Interviewer: The target is a bacterial HPt domain-containing protein: MTDELPKKHLFTTMNYLLDLNHLRALEEISPGGETYKFMSELCILFLKDAPSAIQDLSKALVKGDIKAITQQSYRLKSMSSSLGATYMSDLCLQIERAMSEIDKDMALARTLGEQLKDAFLVTRDQVQAYVAQLPKPK

The starting nanobody, numbered sequentially along its chain, is: EVQLVESGGGLVQPGGSLRLSCTASGMIPSINLMGWYRQAPGNQRELAATIMDGYPGVYADSVKGRFTISRDKNTVYLQMNSLKPEDTAVYYCHLRFLGSNERLREYWGQGTQVTVSS

Folding the sequences together gives this model.
Amino acid sequence: MTDELPKKHLFTTMNYLLDLNHLRALEEISPGGETYKFMSELCILFLKDAPSAIQDLSKALVKGDIKAITQQSYRLKSMSSSLGATYMSDLCLQIERAMSEIDKDMALARTLGEQLKDAFLVTRDQVQAYVAQLPKPK
Amino acid sequence: EVQLVESGGGLVQPGGSLRLSCTASGMIPSINLMGWYRQAPGNQRELAATIMDGYPGVYADSVKGRFTISRDKNTVYLQMNSLKPEDTAVYYCHLRFLGSNERLREYWGQGTQVTVSS
């Protein structure tokens, strides 16, 4: 019998998908007070480019191409962490670590790559909801 | 202490190209923006382009399509193509982030002159 998570724990889990405090810090450093323009453009770029990066990573994982795996996981980690997509960033970091060992753990990296696809789908929904609630200029 | 080291300005004919670079050193939080502002004589300093690590750049309308900003960690580059006399300005590398006390911190390079003259 599986126990359901409490509401408090569920809220913490959703913030792990997309860290709203991180996003608010980005809002505060937005150039020229153009918060809506800056934040919406960052989110649109993430939504556009992350699927491509995940696809490239998935192809590299199938081929066992260590250099490509490392390159794409670093790219996606940077993209994810910079926006506060913490769960995706952590998955990418684990893939990087699996590739940095002398004995590469390809099975783990492939498992993490599949989790990353699922993580993107739920993270995408959180990013879209965040953008929809941004205060628009006049 | 945070320092910005710029390079790459100069004199160029209209239609020419220049590439600027800037490297930030010191204790820099992961949430930060780097970019380039420019200031023509008699004008206020204005944003040309800004970039967050891991993302394509964000541009002022006046340079979109001609300038390309890119970044690798703490080094930022501005590729300036199809330069016009209107692009003549001092270009300043810029870094901004929230400090540990949640105060906005901004750092500026010394500035590098870009002159576009026929």

Designer: All structures and binding outcomes here are computed, not measured.

Interviewer: What does R96D+F97V do in CDR3?

Designer: Predicted binding is greatly reduced. R96 originally lies against the target's I29 and hydrogen-bonds to its backbone, while F97 only grazes it. The mutant has no reliable pose. Losing arginine's contacts is a plausible cause, but the changes aren't separated.

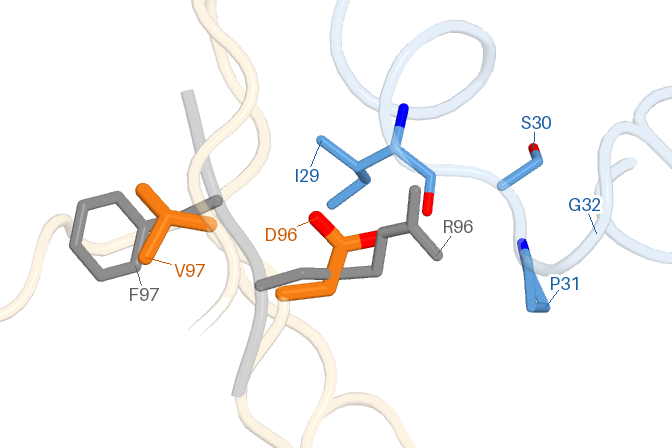
R96D+F97V overlaid on the reference pose near target I29, S30 and P31, with old side chains gray, new ones orange and target residues blue. Each close-up shows one of several predicted models, with close polar atoms joined by dashes; the description keeps to bonds found in a majority of the models.

Interviewer: And L33W+D53I+L98F?

Designer: The modelled interaction gets weaker. In the reference, L33 touches target I29 and F38, D53 makes a backbone hydrogen bond to target S82, and L98 covers target A25, E28 and I29. Larger rings may crowd these helices, though the mutant's placement is uncertain.

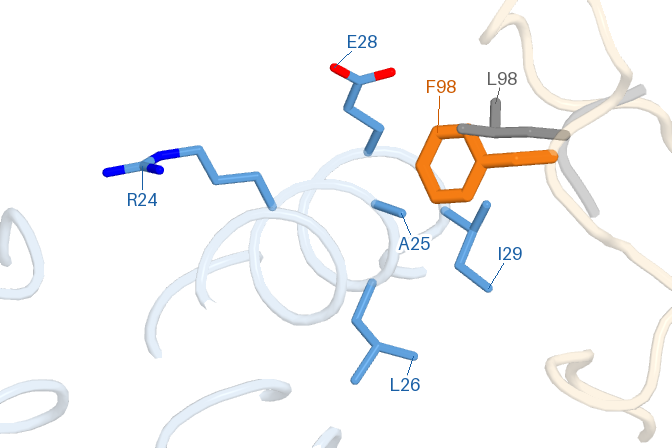
L98F overlaid on the reference pose, beside target A25, E28 and I29.

Interviewer: What about I31L+Y55R+L104F?

Designer: A large predicted loss, with no dependable pose. I31 normally meets target H22, A25 and L26, and L104 meets I29. Y55 sits among target L42, L45, F46, M79 and S82, a mostly hydrophobic pocket that probably suits a charge poorly.

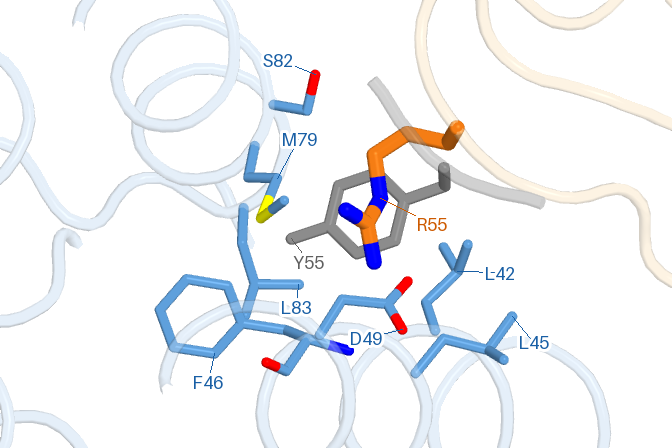
Y55R among target L42, L45, F46 and M79.

Interviewer: How does V58I fare in CDR2?

Designer: Predicted binding is improved, making this the reference. Valine touches only target E41, while isoleucine also reaches F38, so its extra carbon seems to extend the hydrophobic packing. Contact with target P31 passes from the binder's L47 to L33.

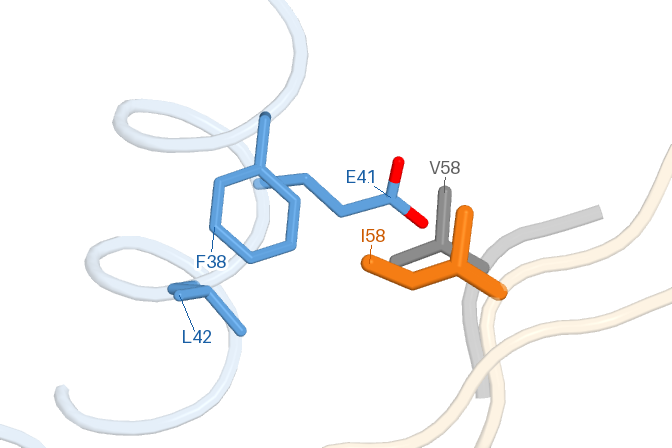
V58I beside target F38, E41 and L42.

Interviewer: What happens with Y55D+R96S?

Designer: The modelled interaction gets far weaker, and no clear pose emerges. Y55 and R96 hydrogen-bond to the target backbone at M79 and I29, respectively. The shorter replacements probably cannot reach, and aspartate would bring charge into the pocket.

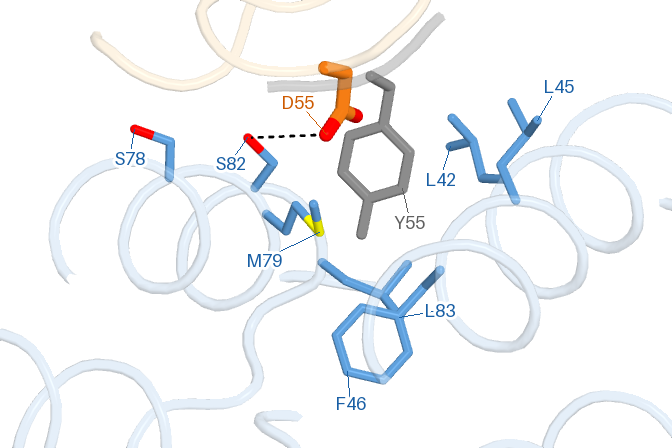
Y55D among target L42, F46, M79 and S82.

Interviewer: And L33Y+Y55F+L98R?

Designer: A predicted gain, and all three carry forward. Y33 keeps leucine's contacts with target I29, P31 and F38. F55 gives up the hydrogen bond to target M79 but stays in the pocket and adds L83. R98 trades packing for a salt bridge with target E28. No single change can take the credit.

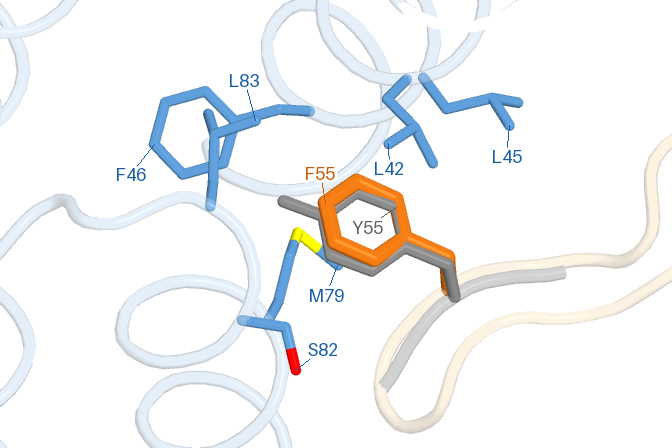
Y55F among target L42, F46, M79 and L83.

Interviewer: What does Y33L+F55I+I58E give?

Designer: Predicted binding falls sharply, with no trustworthy pose. The mutant removes rings facing target P31 and the pocket, and puts a carboxylate where I58 meets target F38 and E41. Repulsion from E41 is one possible explanation.

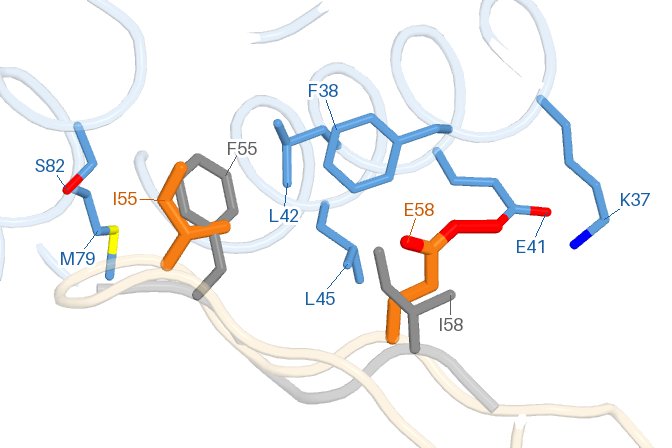
F55I+I58E near target F38, E41, L42 and M79.

Interviewer: And R98L alone?

Designer: Predicted binding is essentially unchanged, so the reference keeps R98. Leucine loses the salt bridge but again rests on target A25, E28 and I29. Packing and charge pairing appear about equally useful here.

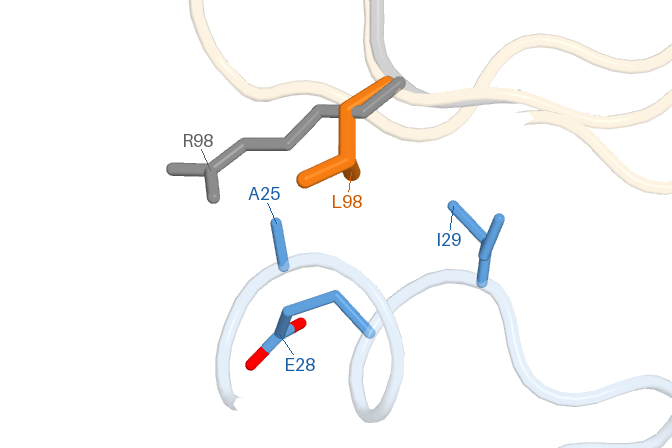
R98L beside target A25, E28 and I29.

Interviewer: How about R96W?

Designer: The predicted loss is large. Arginine touches target I29 and S30 and hydrogen-bonds to both backbones, whereas tryptophan keeps only the I29 interactions. A flexible, positive donor probably suits this helix end, where backbone carbonyls tend to be exposed, better than a rigid ring.

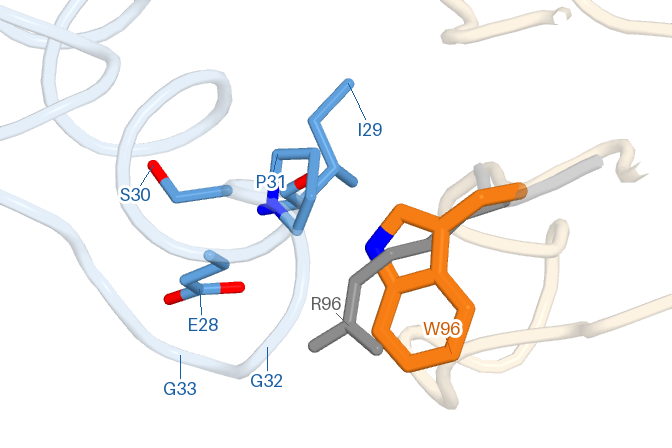
R96W beside target I29, S30 and P31.

Interviewer: What does Y33D do in CDR1?

Designer: It greatly weakens the modelled interaction and leaves the pose unresolved. Tyrosine covers target I29, P31 and F38, a nonpolar patch that would offer little compensation for stripping water from aspartate.

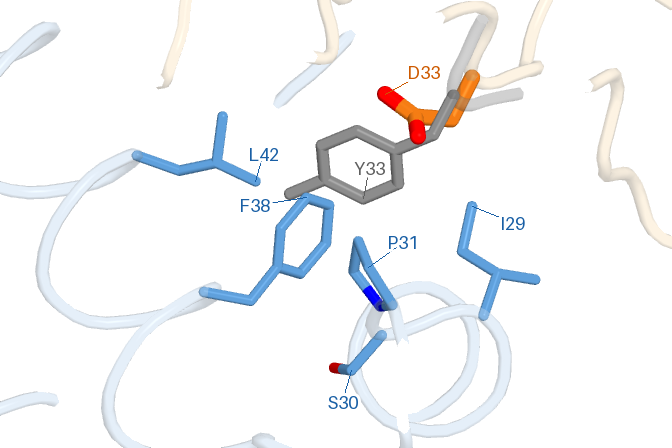
Y33D facing target I29, P31 and F38.

Interviewer: And N32Y+F97Y?

Designer: Predicted binding is reduced. Both original residues only brush target I29. Y32 gains contact with target L26, while Y97 finds no steady partner. Meanwhile, Y33 loses target F38 and R96 loses target S30, suggesting that the added bulk disturbs neighbouring contacts.

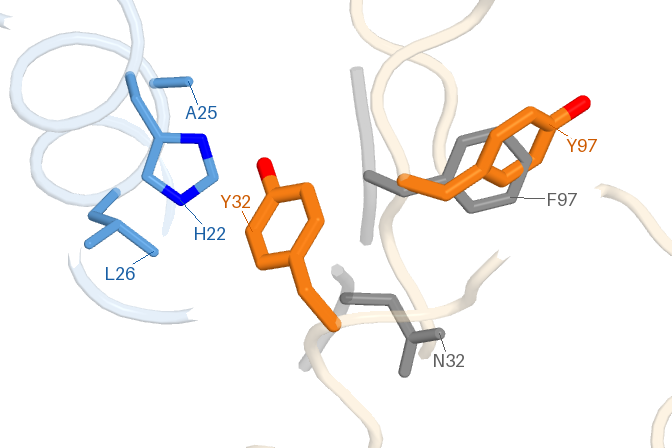
N32Y+F97Y near target H22, A25 and L26, with the reference overlaid on the mutant's pose.

Interviewer: What about I31K?

Designer: The modelled interaction becomes much weaker. Isoleucine lies against target H22 and L26, but lysine holds only H22. This CDR1 position seems to need a compact hydrophobic side chain against that leucine.

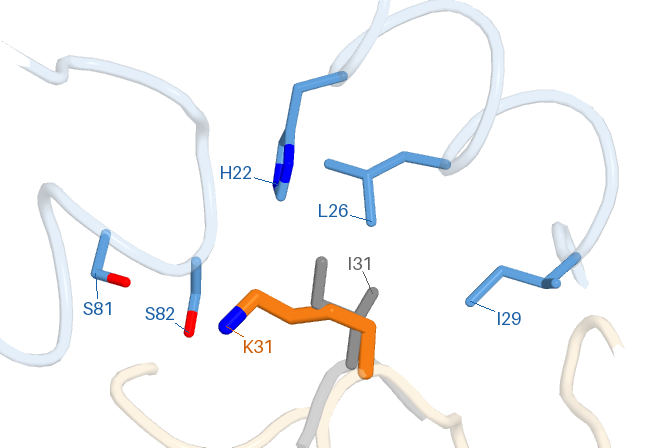
I31K beside target H22 and L26.

Interviewer: How does G54N+L104K compare?

Designer: It brings a predicted loss. N54 in CDR2 meets target S78, which glycine hardly reaches, but K104 in CDR3 gives up leucine's contact with target I29. Y33 also loses target F38, and R96 loses target S30. New contacts elsewhere apparently don't compensate.

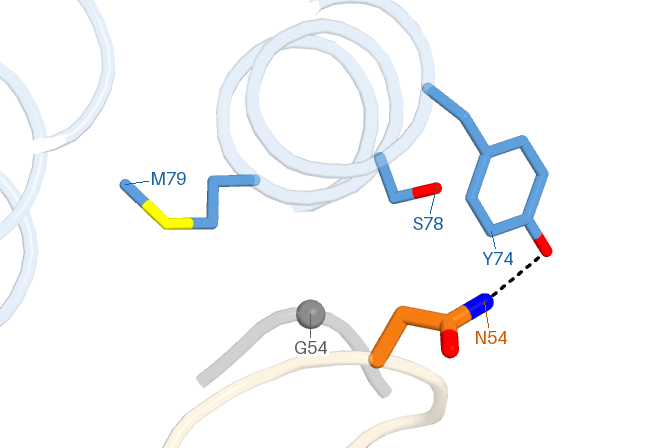
G54N near target Y74, S78 and M79.

Interviewer: And T50F in CDR2?

Designer: Predicted binding drops. Phenylalanine settles against target P31 and F38, which threonine only skims, but the binder's L47 and I58 both lose F38. The ring may be displacing existing packing.

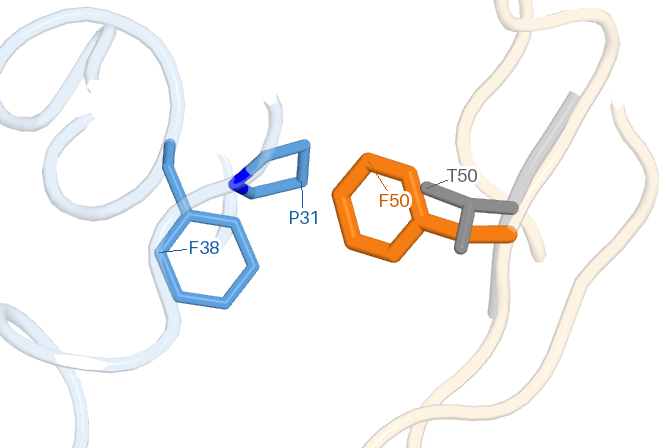
T50F beside target P31 and F38.

Interviewer: What comes of Y33L+R98N?

Designer: The modelled interaction gets stronger, and this becomes the reference. L33 retains target I29, P31 and F38, while N98 replaces the salt bridge to target E28 with a hydrogen bond. I31 regains target A25 and I58 adds target L45, although L47 and R96 lose some packing. Smaller side chains may seat the loops better, but neither change is isolated.

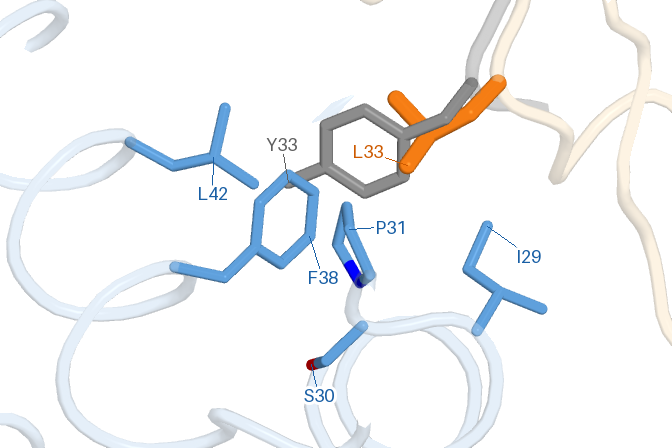
Y33L facing target I29, P31 and F38.

Interviewer: And M52Y+F55I+I58E?

Designer: Predicted binding is far lower. Y52 keeps methionine's contacts with target L26 and L42 and adds others, including hydrogen bonds to H22 and S82. However, I55 holds only target L42 and L45, and E58 leaves target F38, E41 and L45, scarcely reaching K37. R96 also loses its hydrogen bond to target I29.

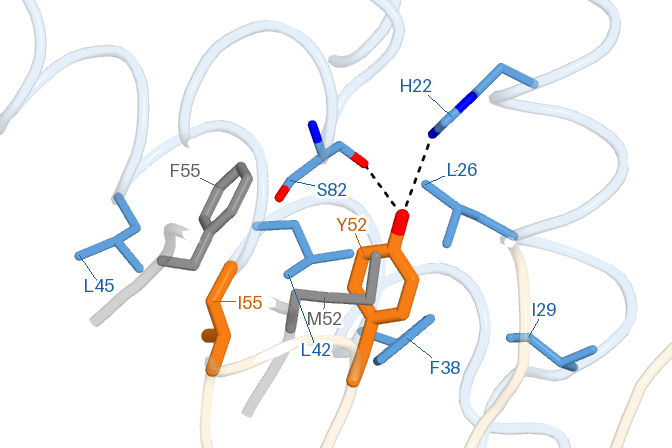
M52Y+F55I near target H22, L26, L42, L45 and S82.

Interviewer: What about F55I by itself?

Designer: Predicted binding stays about level, and F55 remains. Isoleucine loses target L45 and F46 but keeps L42, M79, S82 and L83, so a ring seems optional. That points to the accompanying changes in both earlier F55I mutants, particularly their shared I58E, though it never appears alone.

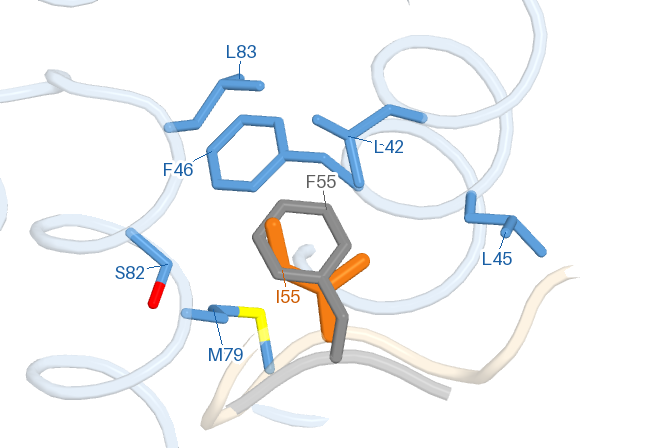
F55I among target L42, M79, S82 and L83.

Interviewer: Which design ranks best overall?

Designer: The one carrying Y55F+V58I+L98N, with predicted binding greatly improved over the start: EVQLVESGGGLVQPGGSLRLSCTASGMIPSINLMGWYRQAPGNQRELAATIMDGFPGIYADSVKGRFTISRDKNTVYLQMNSLKPEDTAVYYCHLRFNGSNERLREYWGQGTQVTVSS

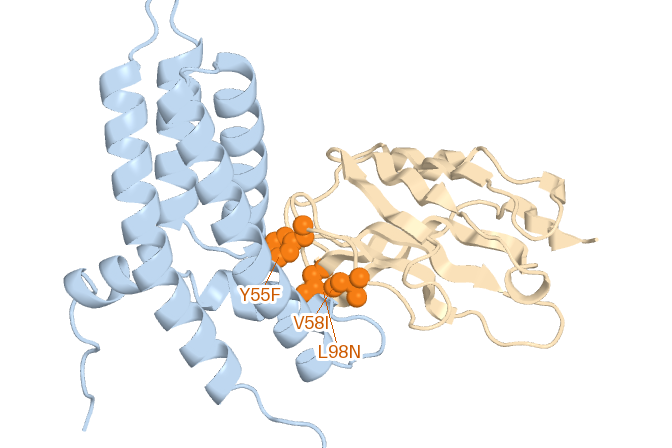
The final complex, with the target pale blue, the binder pale orange and side chains differing from the start as orange spheres.

Interviewer: What does this target want from a binder?

Designer: The predictions favor a hydrophobic core with polar contacts at its edge. Binder position 55 suits phenylalanine or isoleucine in the pocket around target L42, M79 and L83. Isoleucine suits position 58, against target F38 and E41, and position 31, against target L26. Position 33 takes leucine or tyrosine over target I29, P31 and F38, with the binder's M52 and L104 completing the nonpolar surface.

At the edge, they favor arginine at 96, bonding to the target backbone at I29. Position 98, beside target E28, is more permissive: leucine and arginine are comparable, and asparagine appears in the best design.

They disfavor lysine at 31, aspartate at 33, tryptophan at 96 and phenylalanine at 50. Mutants with several changes also argue against charge at 55, 58 and 104. Above all, they caution against adding a new contact at the expense of established ones.